Shaping a nanobody against an Imm1 family immunity protein

A proline, flanked on both sides by histidines and aspartates, sits in a loop of our target, an Imm1 family immunity protein from Allokutzneria. What should a nanobody offer such a surface? Every structure and binding effect discussed here is inferred by computation, and none is observed in an experiment.

Target sequence: MTINVAWQTRHTGAWTTTRVEIGDPADIPAMLQRLETEQGLDATAVHLDRPRIAPHDHPDHDLRFGVRRRDGGCVGAIFFADTAGSWVTLGEGPEEGPVYAEMEFPARCEVSLNQLEGALIEFLRTRQRPTTVDWQPIE

Starting nanobody: QVQLVETGGGLVQPGGSLRLSCTASGFDRFFPYMTWYRQAPGKQRELVAVIDLALDITNYTDSVRGRFTISRDNTKNMVYLQMNSLKPEDTAVYYCNVGFSKSWGQGTQVTVSS

The two are predicted to dock like this:
Amino acid sequence: MTINVAWQTRHTGAWTTTRVEIGDPADIPAMLQRLETEQGLDATAVHLDRPRIAPHDHPDHDLRFGVRRRDGGCVGAIFFADTAGSWVTLGEGPEEGPVYAEMEFPARCEVSLNQLEGALIEFLRTRQRPTTVDWQPIE
Amino acid sequence: QVQLVETGGGLVQPGGSLRLSCTASGFDRFFPYMTWYRQAPGKQRELVAVIDLALDITNYTDSVRGRFTISRDNTKNMVYLQMNSLKPEDTAVYYCNVGFSKSWGQGTQVTVSS
Repeated sequence: MTINVAWQTRHTGAWTTTRVEIGDPADIPAMLQRLETEQGLDATAVHLDRPRIAPHDHPDHDLRFGVRRRDGGCVGAIFFADTAGSWVTLGEGPEEGPVYAEMEFPARCEVSLNQLEGALIEFLRTRQRPTTVDWQPIE
Repeated sequence: QVQLVETGGGLVQPGGSLRLSCTASGFDRFFPYMTWYRQAPGKQRELVAVIDLALDITNYTDSVRGRFTISRDNTKNMVYLQMNSLKPEDTAVYYCNVGFSKSWGQGTQVTVSS
């Protein structure tokens, strides 16, 4: 099982894209640490073992996530969409979104770093929207 | 909310060229997965082209392959559709979209007639 992860950082007025291919779940914590260190606060993941939509061969899902440092450690959030719907993680704070500059997230979307790691490991393993976090549906 | 603005449409003769632009406002970042669709009068909206930076791919519907090129400016919040060798069957309103967004812009009209 393999996922492609990409994020952008702004450096000296220009955008740089980082791409990481992950097949080993043990690489997910290191990827999240790199995302946080580079201050790329939101990323896109595509599961390479999910079907593609003809005729243009694009993915059948959209997964985006962010990580940020907060008092007492890092937190994150996940947006997931497929043909059945769209969802964002449901957790504690913030009371008002967005908190990730490039992605509109609803209130109470944040989960712990451990929950984010576990969810992404589950996504890698199963190809499915993770079940190890709570979700709120979005329009 | 993402707001999508399409520009660059117009009236052109067969064999001509147009370049469409798509700007996504409401965010300060580039979306890695972006698409162009078109809808001719009385027809369903069809996907025309896709660019996906996470997968590092571009792709096209067969009727435009070799004539249309989707591209992106990595330094801006913009994606383009270069349309060459235009034909009357390319006449449509062209829309861009991002990810699985259900929000649509007003589109830009492309008319190809002699």

Residues are numbered sequentially along each chain, not by an antibody scheme. Substitutions are always in the nanobody, and each candidate is made from, and compared with, the best design so far. The starting design has no reliable placement on the target.

1. What happens if we change aspartate 56 to serine and asparagine 59 to isoleucine, both in CDR2 and neither with known contacts? The pair is predicted to impair binding and is dropped. This candidate cannot be placed reliably either, so no contact explains the loss.

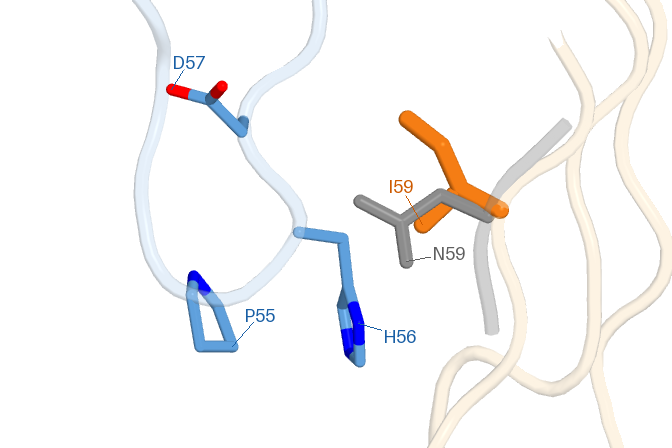
Asparagine 59 to isoleucine, old side chain in gray and new in orange, with target Pro55, His56 and Asp57 in blue. Only one of the repeated predictions is pictured each time, with dashes for its possible hydrogen bonds; the text counts only contacts that most of the models share.

2. Does it matter if CDR1 loses a positive charge through arginine 29 to asparagine? Predicted binding is about the same, and the placement remains uncertain. The arginine stays.

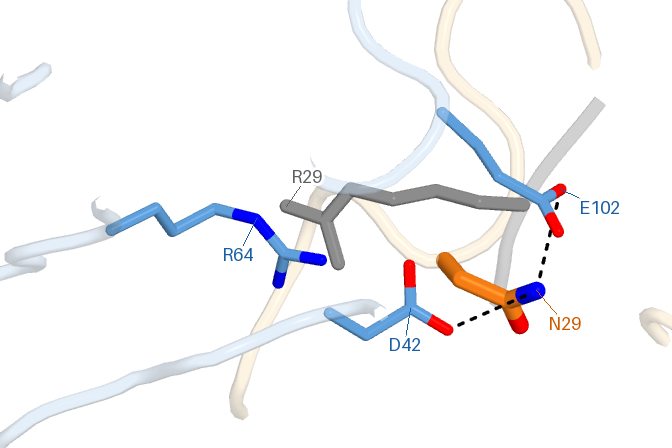
Arginine 29 to asparagine with target Asp42, Arg64 and Glu102, the old binder overlaid on the new pose.

3. What about leucine 55 to aspartate, putting an acid into CDR2? This is a predicted loss, so the leucine stays. The position may prefer a nonpolar group, though we have no dependable structure to check.

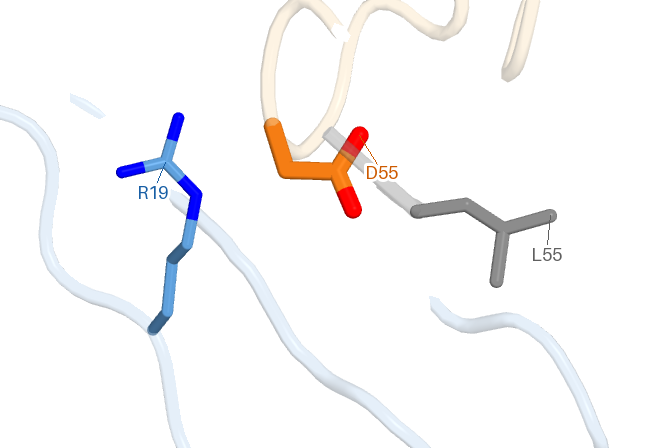
Leucine 55 to aspartate with target Arg19, the old binder overlaid on the new pose.

4. Suppose we combine arginine 29 to asparagine with phenylalanine 30 to leucine? Predicted binding hardly moves, and no clear pose emerges. We continue from the starting design.

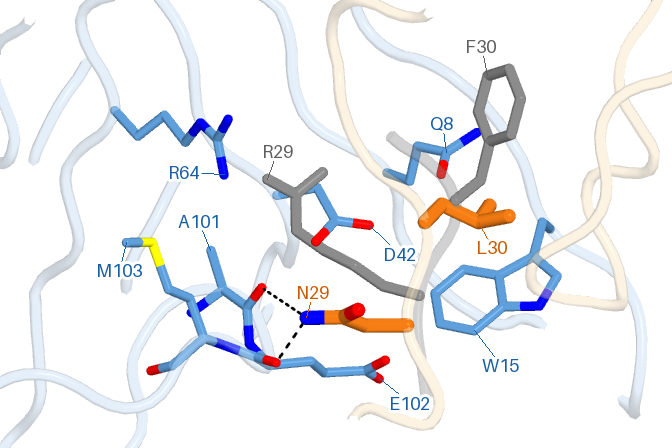
Arginine 29 to asparagine and phenylalanine 30 to leucine, with target Gln8, Trp15, Asp42 and Arg64.

5. And if phenylalanine 30 to leucine comes with tyrosine 33 to isoleucine, also in CDR1? The pair is predicted to improve binding, and both are carried forward. We can now read contacts: Ile33 grazes target His61, while Leu30 has no consistent partner. Trimming the aromatic rings may let the loop settle, but neither substitution can take the credit alone.

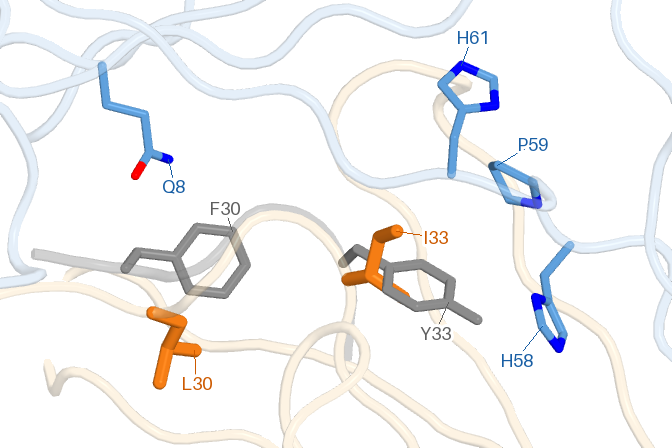
Tyrosine 33 to isoleucine and phenylalanine 30 to leucine, with target Gln8, His58, Pro59 and His61.

6. In CDR2, Leu53 rests on the target's strand residues Ala6, Gln8 and Thr17, with a backbone hydrogen bond to Arg19. What does leucine 53 to phenylalanine do? It is predicted to stabilize the complex and is kept. The same contacts persist, and the flat ring probably covers the strands better. Elsewhere, binder Pro32 meets target Asp62, binder Phe100 meets target Asp82, and binder Leu55 trades target Arg52 for Asn4.

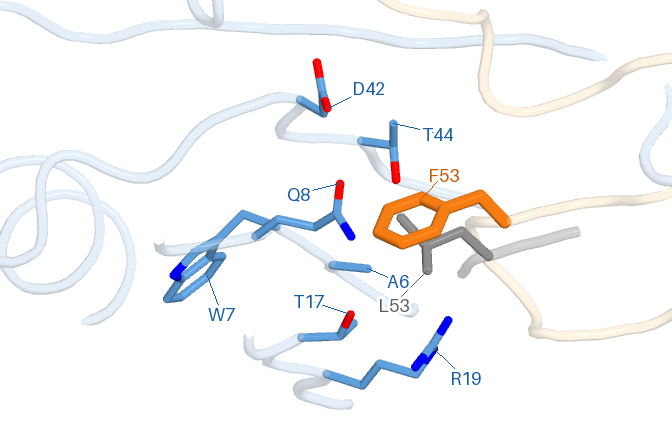
Leucine 53 to phenylalanine with target Ala6, Trp7, Gln8, Thr17 and Arg19.

7. Binder Leu55 touches target Asn4, Val46 and Pro59, while Phe100 in CDR3 lies against target Asp60, His61, Asp62, Ala81, Asp82 and Thr83. What follows from leucine 55 to serine with phenylalanine 100 to tyrosine? A large predicted loss follows, and the pose becomes unreliable. Serine may give up nonpolar packing, or tyrosine's hydroxyl may lack room; we cannot separate the two.

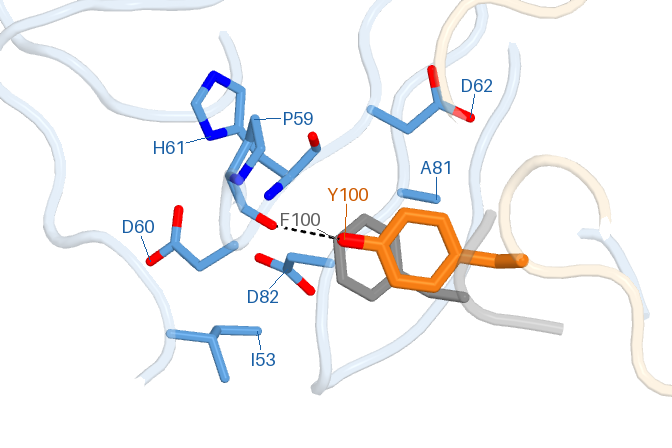
Phenylalanine 100 to tyrosine with target Asp60, His61, Asp62, Ala81 and Asp82.

8. Binder Arg29 forms salt bridges with target Asp42 and Glu102, hydrogen-bonds to Gln8 and touches Trp15, while binder Asp52 rests on target Pro59. How do arginine 29 to aspartate and aspartate 52 to tyrosine fare? They are predicted to impair binding severely, leaving no trustworthy pose. Repulsion from the target's acids and crowding at its proline are both plausible causes.

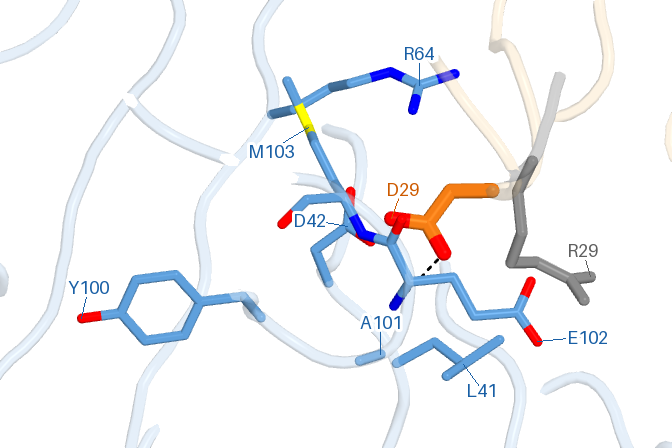
Arginine 29 to aspartate with target Asp42, Arg64 and Glu102.

9. What if we change only aspartate 52 to asparagine, beside target Pro59? This is predicted to destabilize the complex greatly, and the placement is lost. The side chains are similar in size, so the carboxylate seems to matter, although a contact with proline does not explain why.

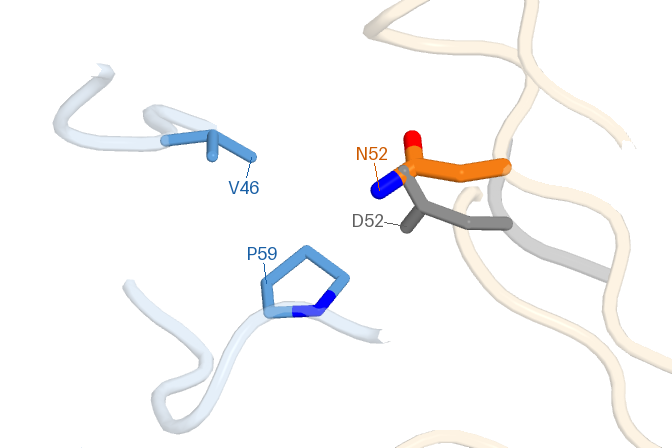
Aspartate 52 to asparagine with target Val46 and Pro59.

10. How about arginine 29 to leucine, replacing the partner of target Asp42 and Glu102 with a hydrocarbon? The result is a predicted gain, and this becomes the best design so far. Leu29 lies against target Arg64, Phe79 and Phe105, and binder Leu30 now touches target Asp42. Both leucines make backbone hydrogen bonds to target Arg64. Reaching this aromatic patch is apparently worth more than the salt bridges, which must compete with water.

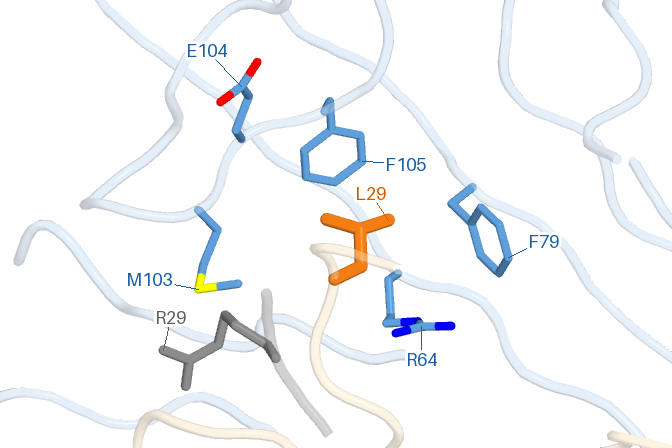
Arginine 29 to leucine with target Arg64, Phe79 and Phe105, the old binder overlaid on the new pose.

11. Pro32 in CDR1 leans on target Asp62 and Arg64. What would you expect from proline 32 to serine? It is predicted to improve binding and is kept. Ser32 makes a backbone hydrogen bond to target Asp62, plausibly because it has the amide hydrogen that proline lacks. Binder Ala54 also reaches target Val46, while Leu29 gives up its hydrogen bond to target Arg64.

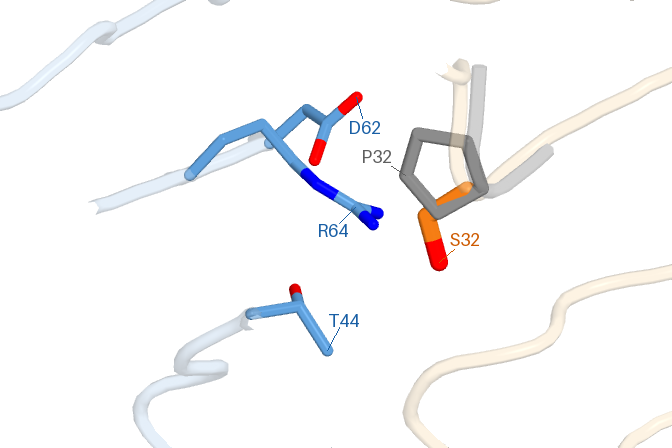
Proline 32 to serine with target Thr44, Asp62 and Arg64.

12. With Leu30 touching target Asp42 and bonded to Arg64, and Ser32 bonded to target Asp62, what comes of leucine 30 to isoleucine and serine 32 to arginine? The predicted loss is large, and no dependable pose remains. Arginine may be too long or be repelled by target Arg64, though isoleucine's branching could also disturb the loop.

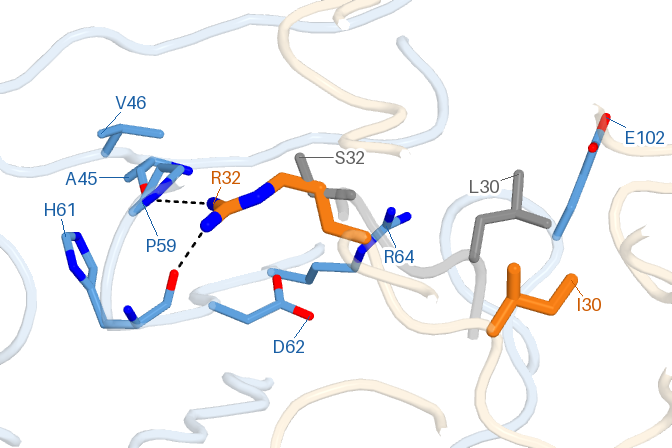
Serine 32 to arginine and leucine 30 to isoleucine, with target His61, Asp62 and Arg64.

13. From those same contacts, what about leucine 30 to proline and serine 32 to threonine? This pair is predicted to impair binding. Pro30 retains the leucine's contacts and adds target Met103, while Thr32 hydrogen-bonds to target Asp62 and touches Thr44 and Arg64. However, framework Asn74 loses its backbone hydrogen bond to target Gln8, so the local additions may cost fit elsewhere.

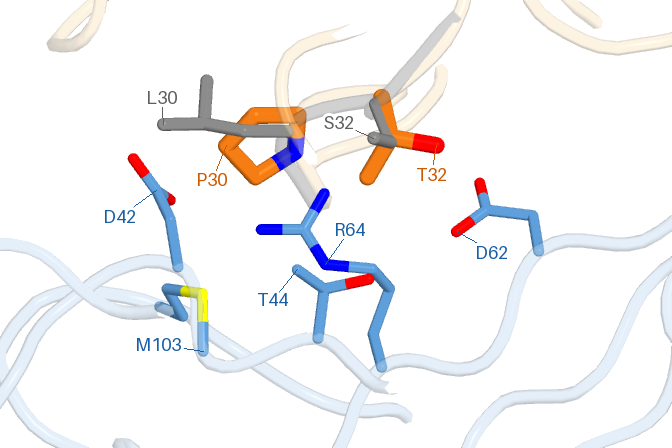
Serine 32 to threonine and leucine 30 to proline, with target Asp42, Thr44, Asp62, Arg64 and Met103.

14. Phe31 in CDR1 only brushes target Asp62 and Arg64. Does phenylalanine 31 to tyrosine make a difference? Predicted binding is essentially unchanged, so phenylalanine stays. Tyr31 reaches target Phe79 and Ala81 and hydrogen-bonds to Ser86. Its neighbours shift, with binder Phe27 and Leu29 leaving target Phe79 as Leu30 arrives there, so gains and losses may cancel.

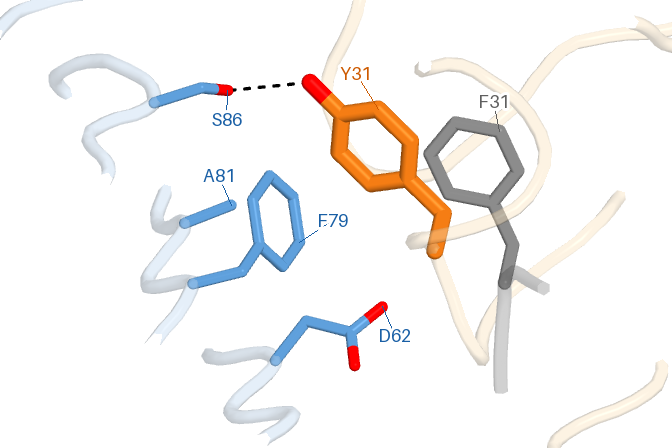
Phenylalanine 31 to tyrosine with target Asp62, Phe79, Ala81 and Ser86.

15. Gly99 in CDR3 has no lasting contact with the target. What does glycine 99 to phenylalanine bring? It is predicted to destabilize the complex. The ring finds target Ile53 and His58, but among other shifts, binder Leu29 leaves target Phe105 and binder Leu30 leaves target Asp42. Bulk here may push CDR1 out of position.

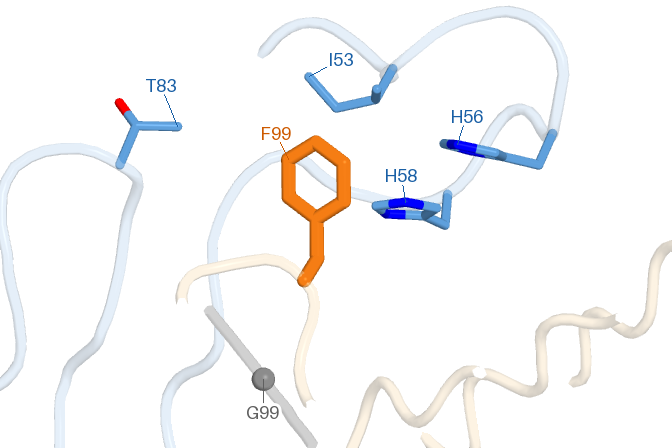
Glycine 99 to phenylalanine with target Ile53, His56, His58 and Thr83, the old binder overlaid on the new pose.

16. Binder Ile33 now sits on target His58 and Pro59, in a loop rich in aspartates. How does isoleucine 33 to arginine fare? It is predicted to impair binding sharply, and the pose becomes uncertain. Compact nonpolar packing probably matters more here than attraction to nearby acids.

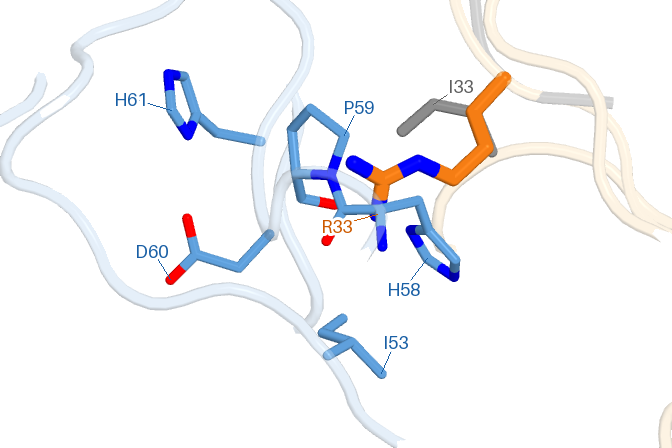
Isoleucine 33 to arginine with target His58, Pro59, Asp60 and His61, the variant overlaid on the earlier pose.

17. Binder Leu29 touches target Phe79 and Phe105, and binder Asn59 rests on target His56 and hydrogen-bonds to its backbone. What happens with leucine 29 to isoleucine and asparagine 59 to methionine? We get a large predicted loss. Ile29 holds no stable contact, and binder Phe27 and Leu30 lose packing too. Met59 still touches the histidine, but without the hydrogen bond. Either substitution could be responsible.

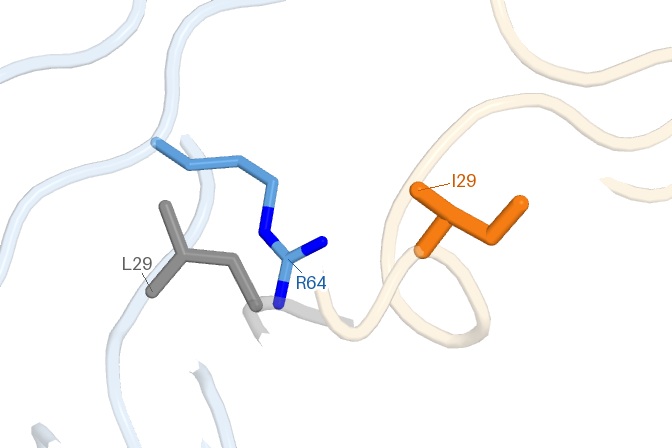
Leucine 29 to isoleucine with target Arg64, the old binder overlaid on the new pose.

18. Binder Phe100 has mostly polar neighbours, target Asp60 to Asp62 and Ala81 to Thr83. What is the effect of phenylalanine 100 to glutamine? It is predicted to destabilize the complex greatly, with no reliable placement left. A rigid ring likely fills the space between these segments in a way that a flexible amide cannot.

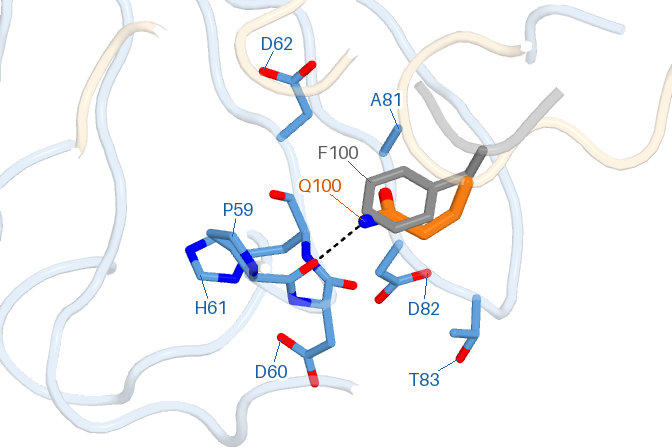
Phenylalanine 100 to glutamine with target Asp60, His61, Asp62, Ala81, Asp82 and Thr83.

The best design overall is candidate 11, which carries arginine 29 to leucine, phenylalanine 30 to leucine, proline 32 to serine, tyrosine 33 to isoleucine and leucine 53 to phenylalanine. It is predicted to bind far better than the start, with a confidently modelled interface.

Final nanobody: QVQLVETGGGLVQPGGSLRLSCTASGFDLLFSIMTWYRQAPGKQRELVAVIDFALDITNYTDSVRGRFTISRDNTKNMVYLQMNSLKPEDTAVYYCNVGFSKSWGQGTQVTVSS

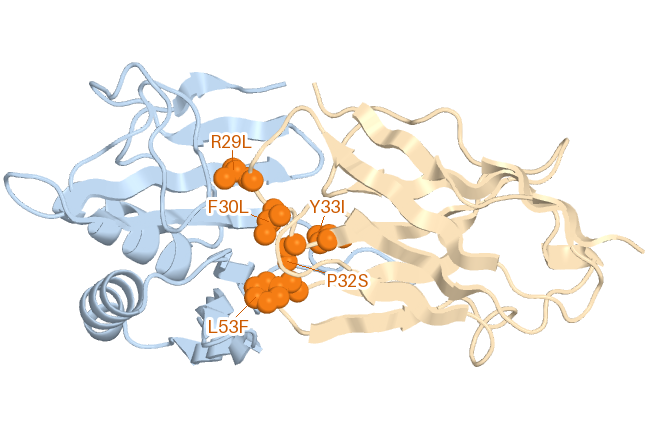
The whole final complex, target in pale blue and binder in pale orange, with side chains that differ from the start as orange spheres.

So what does this target want from a binder? Despite its many acids, the predictions favor well-fitted nonpolar side chains supported by backbone hydrogen bonds. In CDR1, that means leucine at 29 against target Phe79 and Phe105, leucine at 30 and a small serine at 32 bonded to target Arg64 and Asp62 respectively, and isoleucine at 33 on target His58 and Pro59. Phenylalanine is favored at 53, across the target's strands, and at 100, between its segments around His61 and Asp82. The predictions also favor keeping aspartate at 52 and, less certainly, leucine at 55 on target Val46 and Pro59 and asparagine at 59 bonded to target His56.

They argue against asparagine at binder position 52, arginine at 33, a bulky ring at 99 and glutamine at 100. Larger residues at 32, isoleucine at 29 and tyrosine at 100 are suspect as well, though each is tried only in a pair. Judge any new contact by what it displaces elsewhere in the interface.